Client: The target is a Cupin 2 conserved barrel domain-containing protein from Acytosteliales.

Target sequence: MNKRGVIEYSNVGNLLDNVPVVKTDGDEVFESLFDKQGIKIERIVSNGQCSPDDFWYDQEQEEWVFLIKGSASLEIKDDKTPTSTRMIDLVPGSYVQIPAHLKHRVAKTDTTQQTIWLALFFPSSKLN

Starting binder: NFNMTFKELRELIEELKEELGPEEYLEALQEIEREIEEDGVKPRYYPAAVQNAIDEVRRAIAAQ

Predicted structure:
Amino acid sequence: MNKRGVIEYSNVGNLLDNVPVVKTDGDEVFESLFDKQGIKIERIVSNGQCSPDDFWYDQEQEEWVFLIKGSASLEIKDDKTPTSTRMIDLVPGSYVQIPAHLKHRVAKTDTTQQTIWLALFFPSSKLN
Amino acid sequence: NFNMTFKELRELIEELKEELGPEEYLEALQEIEREIEEDGVKPRYYPAAVQNAIDEVRRAIAAQ
Repeated sequence: MNKRGVIEYSNVGNLLDNVPVVKTDGDEVFESLFDKQGIKIERIVSNGQCSPDDFWYDQEQEEWVFLIKGSASLEIKDDKTPTSTRMIDLVPGSYVQIPAHLKHRVAKTDTTQQTIWLALFFPSSKLN
Repeated sequence: NFNMTFKELRELIEELKEELGPEEYLEALQEIEREIEEDGVKPRYYPAAVQNAIDEVRRAIAAQ
């Protein structure tokens, strides 16, 4: 410890620092911040990318995704009405809790600036 | 070194599903999953598509 309880250690970061440059015609960048015992934390940087046509994520892990900078829209399948979807617009500070196996996709991301996401993935147990 | 496009990956998954029995299909999918992980630079939907297929075939095997 130094200066009145301020802790100096190498594990202090800022999601807005050292942001990789993502080209609009390139791929999103995914950076692992933590990956142990089934728990994952990632920074994601987008610049206009969205999910491929007709592709839906359907993952075993529970996900919490936070929008830090920029904007995006998620499309989520309604589990009570399988033919309908729900669009969720995200602004800085927004977060979405995505339960295991809830089908979702990125409908769009901001085309005027880079979008920075923080994604947390947790193990989930399925009931039989 | 995974140099397949996403369209080619989806086509490969479909082809393997049609050509192989469920257990062989699962093993092939798991090998593709390892290759994508070792590459480490593909967009998230690449491993996600493979995992979707793995989950589907595991359910089919369990229902036999």

Consultant: All structures and binding changes here are computed, and none is confirmed by measurement.

Client: In the first round, is A48F+N52Q predicted to bind more strongly than the starting design?

Consultant: No, more weakly, so the start remains the reference. Both replacements are in binder helix 3. The bulky F48 keeps alanine's contact with target Y57 but trades target F55 for Q59. Q52 hydrogen-bonds to the target backbone at D58 instead of W56. Binder R59 gains a salt bridge to target E60, evidently too little compensation.

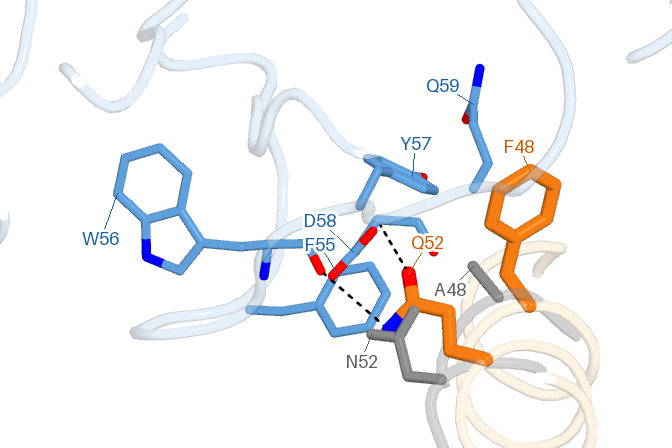
A48F+N52Q beside target F55, W56, Y57, D58 and Q59, with old side chains gray, new ones orange and target residues blue. These views use one predicted model apiece and draw its polar contacts as dashes; the description keeps to bonds found in a majority of the models.

Client: Does N52Q+D55N favour or disfavour binding?

Consultant: It is predicted to favour binding, and becomes the reference. The longer Q52 now hydrogen-bonds to the backbone of both target W56 and D58, and lies against Y57. Further along helix 3, N55 still touches target E60 but lacks aspartate's repelling negative charge. Either change could contribute.

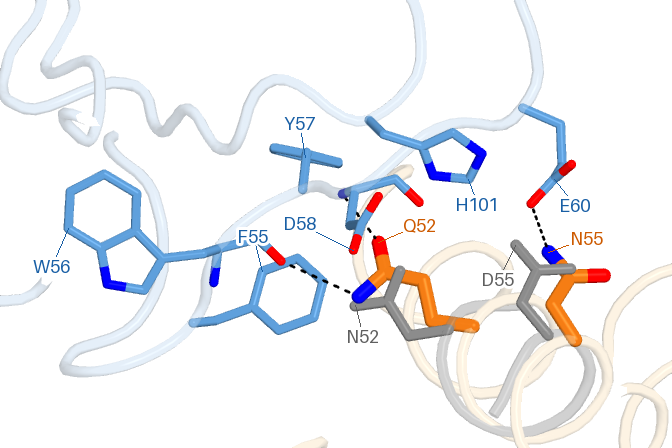
N52Q+D55N with target W56, Y57, D58 and E60.

Client: Is D39H+Y45W an upgrade?

Consultant: Yes, a predicted upgrade, and it is carried forward. Position 39, in helix 2, has no lasting target contact either way. W45, in helix 3, keeps tyrosine's contacts with target P52 and F55 but loses Y57. Binder F6 picks up target D54 and binder K42 picks up D27, while binder R10 loses its backbone hydrogen bond to D54. The broader ring may suit the proline and phenylalanine, though its share is not isolated.

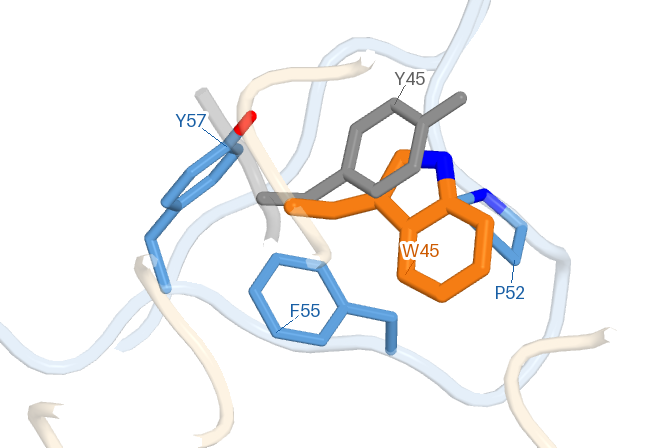
Y45W with target P52, F55 and Y57.

Client: Does R10M bind more tightly than the reference?

Consultant: Yes, more tightly in the prediction, making it the new reference. In helix 1, R10 only grazed target D54, and methionine has no persistent contact. Binder F6 leaves D54, while binder W45 extends onto target C50 and S51. The benefit may be indirect, through how the tryptophan settles.

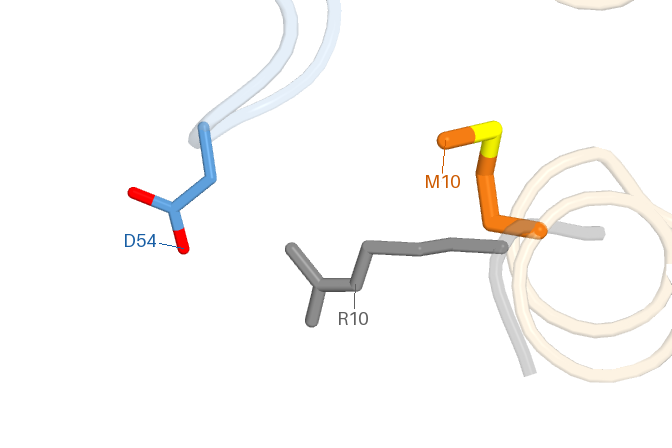
R10M near target D54.

Client: Would Q52H be a stronger or a weaker candidate?

Consultant: Much weaker, the prediction suggests, so it is dropped. Histidine touches target D58 but loses glutamine's two backbone hydrogen bonds and its contact with Y57. Binder W45 also leaves target C50 and S51, and binder A49 leaves F55. A rigid ring probably cannot place its polar atoms as the flexible amide does.

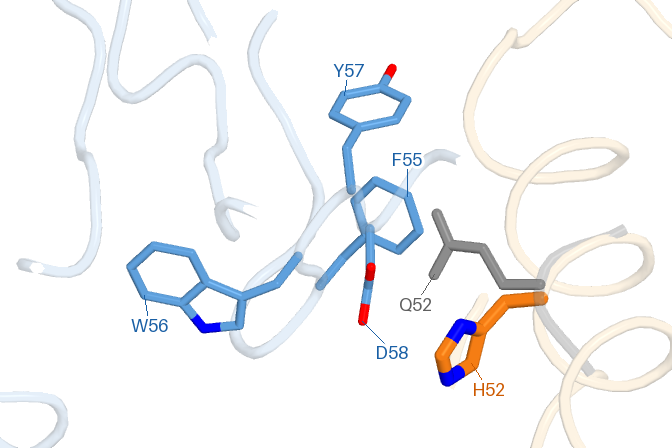
Q52H with target F55, W56, Y57 and D58.

Client: Is F6L+R59Y a stronger binder than the reference?

Consultant: No, it is predicted to be far weaker, and is discarded. In the reference, F6 in helix 1 rests on target P52 and F55, and R59 in helix 3 pairs with target E60. The variant gives up an aromatic ring at one site and a charge at the other, but it has no reliable modelled placement, so its contacts cannot explain the loss.

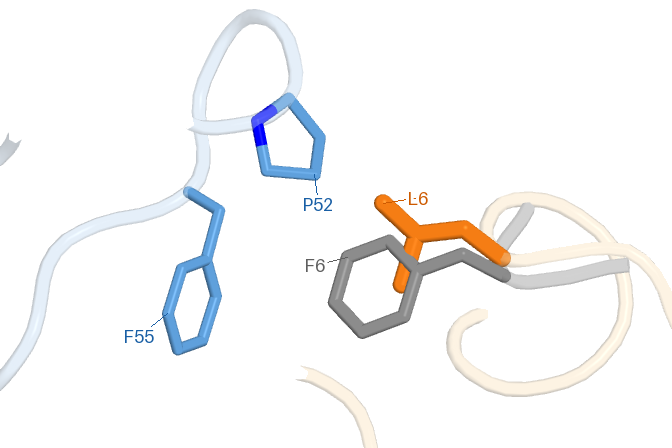
F6L, overlaid on the reference pose, with target P52 and F55.

Client: How does F6Y alone affect binding?

Consultant: It is predicted to disfavour binding, so F6 stays. Tyrosine still meets target P52 and F55, and binder N55 gains a hydrogen bond to target E60. However, binder K42 loses target D27, and binder W45 loses C50 and S51. The added hydroxyl may shift how the binder sits.

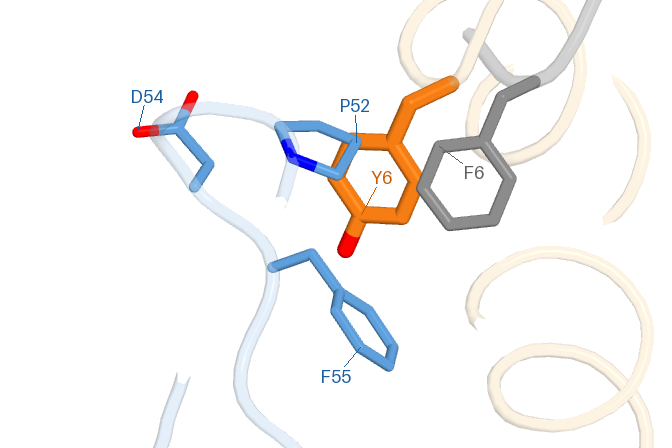
F6Y with target P52, D54 and F55.

Client: Is F6L+A48I an upgrade?

Consultant: No, a large predicted downgrade, and it is set aside. L6 keeps only target P52, and I48 moves from target Y57 to F55. Binder M10 reaches F55 and binder R44 and W45 reach Y57, but R44 loses its salt bridge to target E42, and binder loop residues K42 and P43 leave D27. The new contacts seem a poor exchange.

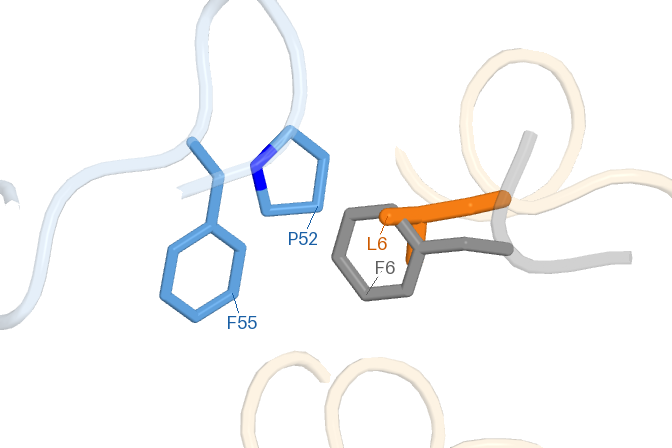
F6L with target P52 and F55.

Client: Does R44N+N55H bind more tightly?

Consultant: No, far less tightly by prediction, so the reference stands. In helix 3, N44 still touches target F30, but this short, neutral side chain cannot form arginine's salt bridge with E42 on the target strand. H55 contacts target E60 as asparagine did. The missing charge pair is the likelier cause.

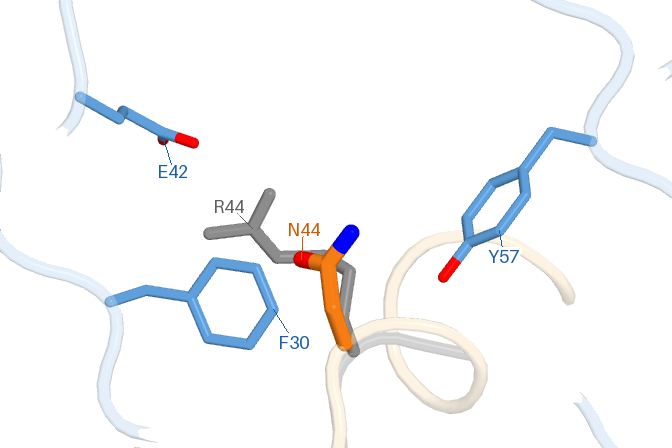
R44N with target F30, E42 and Y57.

Client: Would A49L+Q52L be a stronger or a weaker candidate?

Consultant: A much weaker one is expected, and neither replacement is kept. L49, in helix 3, touches target F55 as alanine did. L52 retains target D58, but its nonpolar side chain cannot hydrogen-bond to the backbone, which probably matters. Binder W45 also loses target C50 and S51, while binder N55 swaps packing for a hydrogen bond with E60.

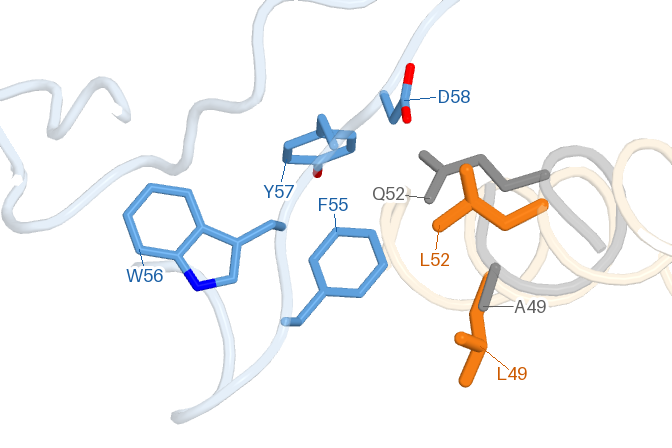
A49L+Q52L with target F55, W56, Y57 and D58.

Client: Is A48V+N55S a stronger binder?

Consultant: No, it is computed to be weaker, and is left behind. V48 adds target F55 to alanine's contact with Y57, while the shorter S55 hardly reaches target E60. That weakened contact could be responsible, as could valine's branching, which helices tend to tolerate poorly.

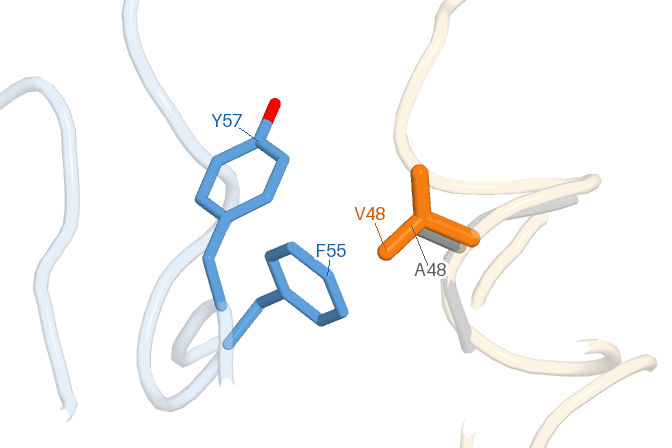
A48V with target F55 and Y57.

Client: Does Q52Y favour or disfavour binding?

Consultant: The prediction strongly disfavours it, so Q52 stays. Tyrosine touches target D58 and reaches K103, but gives up Y57 and both backbone hydrogen bonds. As with histidine, a ring seems no substitute for the amide.

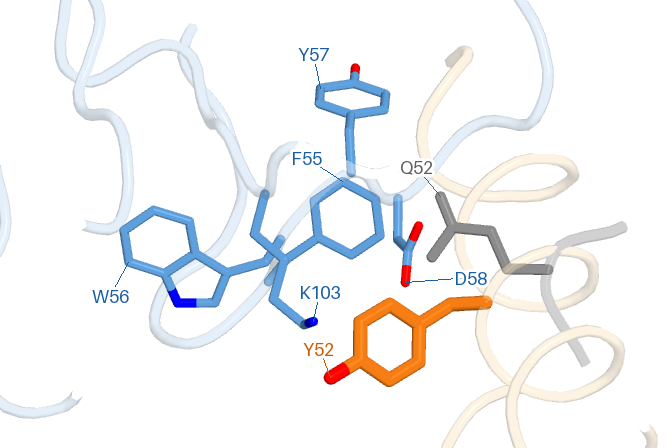
Q52Y with target W56, Y57, D58 and K103.

Client: Is W45R+Q52N an upgrade?

Consultant: No, a steep predicted downgrade, and it is rejected. It puts a charged chain where tryptophan covered target C50, S51, P52 and F55, and shortens the amide that bridged target W56 and D58. No dependable pose emerges, so the new contacts are unknown. The starting binder did dock with N52, which casts more suspicion on R45.

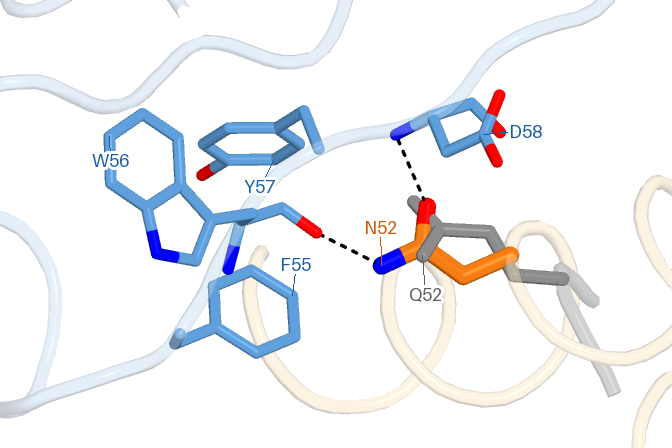
Q52N with target F55, W56, Y57 and D58.

Client: Does R44H bind more tightly?

Consultant: No, far less tightly as modelled, so R44 stays. Histidine keeps target F30 and adds packing and a hydrogen bond with Y57, yet the salt bridge to target E42 disappears. Binder W45 also slips off target C50 and S51. Shorter and mostly neutral, histidine appears unable to do arginine's job.

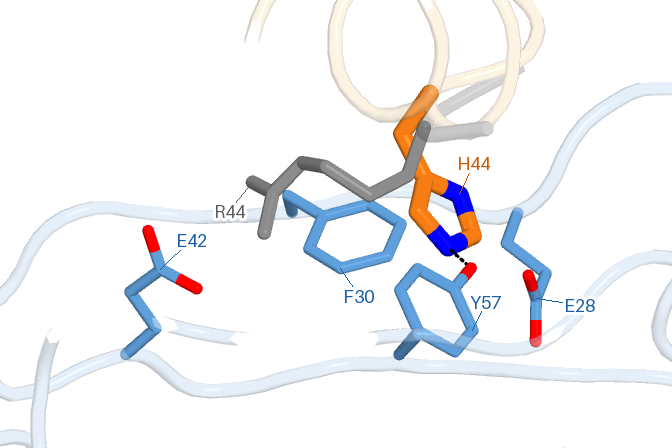
R44H with target E28, F30, E42 and Y57.

Client: Would R44Y be a stronger or a weaker candidate?

Consultant: Much weaker, it is predicted, and the reference is unchanged. Tyrosine lies against target F30 and Y57 without pairing with E42, and binder W45 loses target S51. All three replacements at position 44 forfeit the salt bridge, suggesting that charge matters more here than aromatic packing.

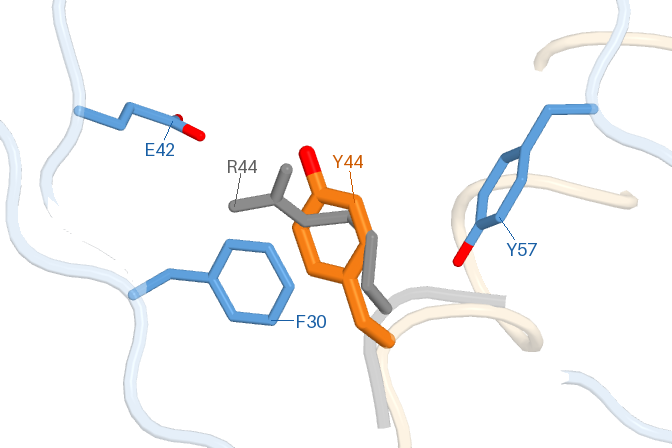
R44Y with target F30, E42 and Y57.

Client: Is F6Y+A49I a stronger binder?

Consultant: No, it is predicted to be far weaker, and is dropped. Y6 keeps target P52 and F55 and adds D54, while I49 keeps alanine's contact with F55. Binder W45 again loses target C50 and S51. F6Y alone cost less, so isoleucine may crowd a space that suits alanine.

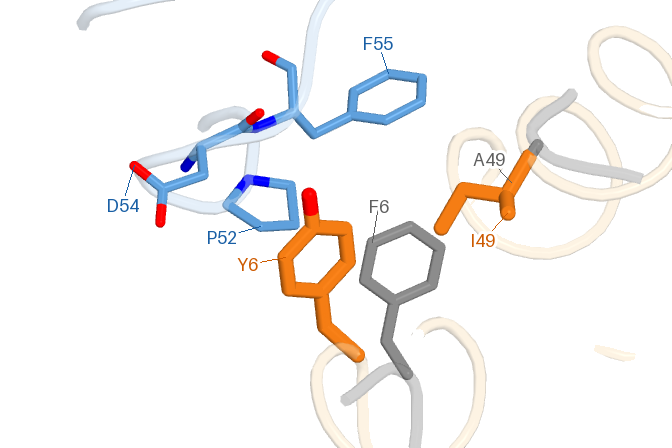
F6Y+A49I with target P52, D54 and F55.

Client: Does K42N+A49I favour or disfavour binding?

Consultant: It is expected to disfavour binding heavily, and is not adopted. In the binder loop, N42 touches target D27 as lysine did, though without the complementary charge. I49 still meets target F55, and binder F6 gains D54, but binder W45 loses C50 and S51. That loss accompanies every enlargement of A49, hinting at crowding, although none was tried alone.

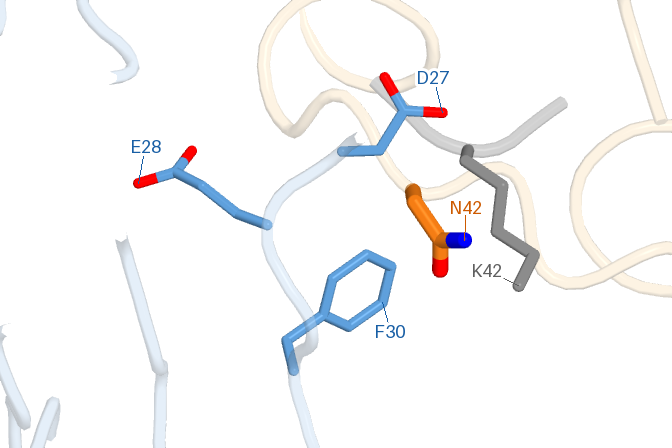
K42N with target D27, E28 and F30.

Client: Which design comes out best?

Consultant: The reference from round four, carrying R10M+D39H+Y45W+N52Q+D55N. Its interface is confidently modelled, and it is predicted to bind far better than the start.

Final binder: NFNMTFKELMELIEELKEELGPEEYLEALQEIEREIEEHGVKPRWYPAAVQQAINEVRRAIAAQ

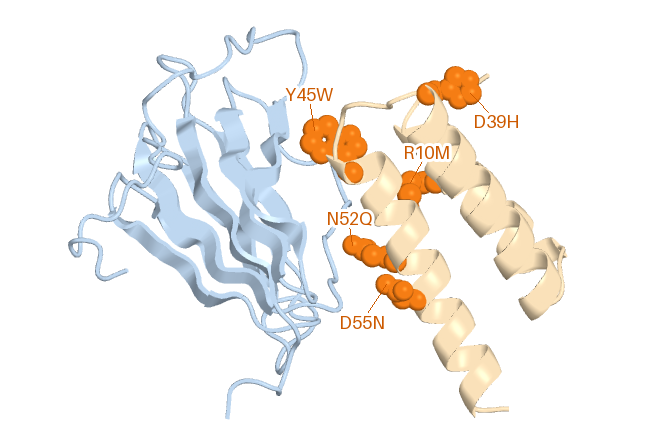
The final complex, with the target pale blue, the binder pale orange and side chains differing from the start as orange spheres.

Client: What does this target want from a binder?

Consultant: The predictions favour an interface carried mainly by helix 3. They favour binder R44 pairing with target E42, binder Q52 hydrogen-bonding to the backbone of target W56 and D58, and binder W45 and F6 covering target P52 and F55. Small alanines at binder positions 48 and 49 appear to suit target Y57 and F55. Beside target E60, the favoured design has neutral N55 and positive R59. Its K42 and P43 rest against target D27, and its M10 seems to help indirectly.

The predictions argue against losing the charge at binder position 44, putting rings or leucine at 52, and replacing F6 with tyrosine. Less certainly, since these came in pairs, they discourage leucine at 6, arginine at 45, bulk at 48 or 49, and an acid at 55.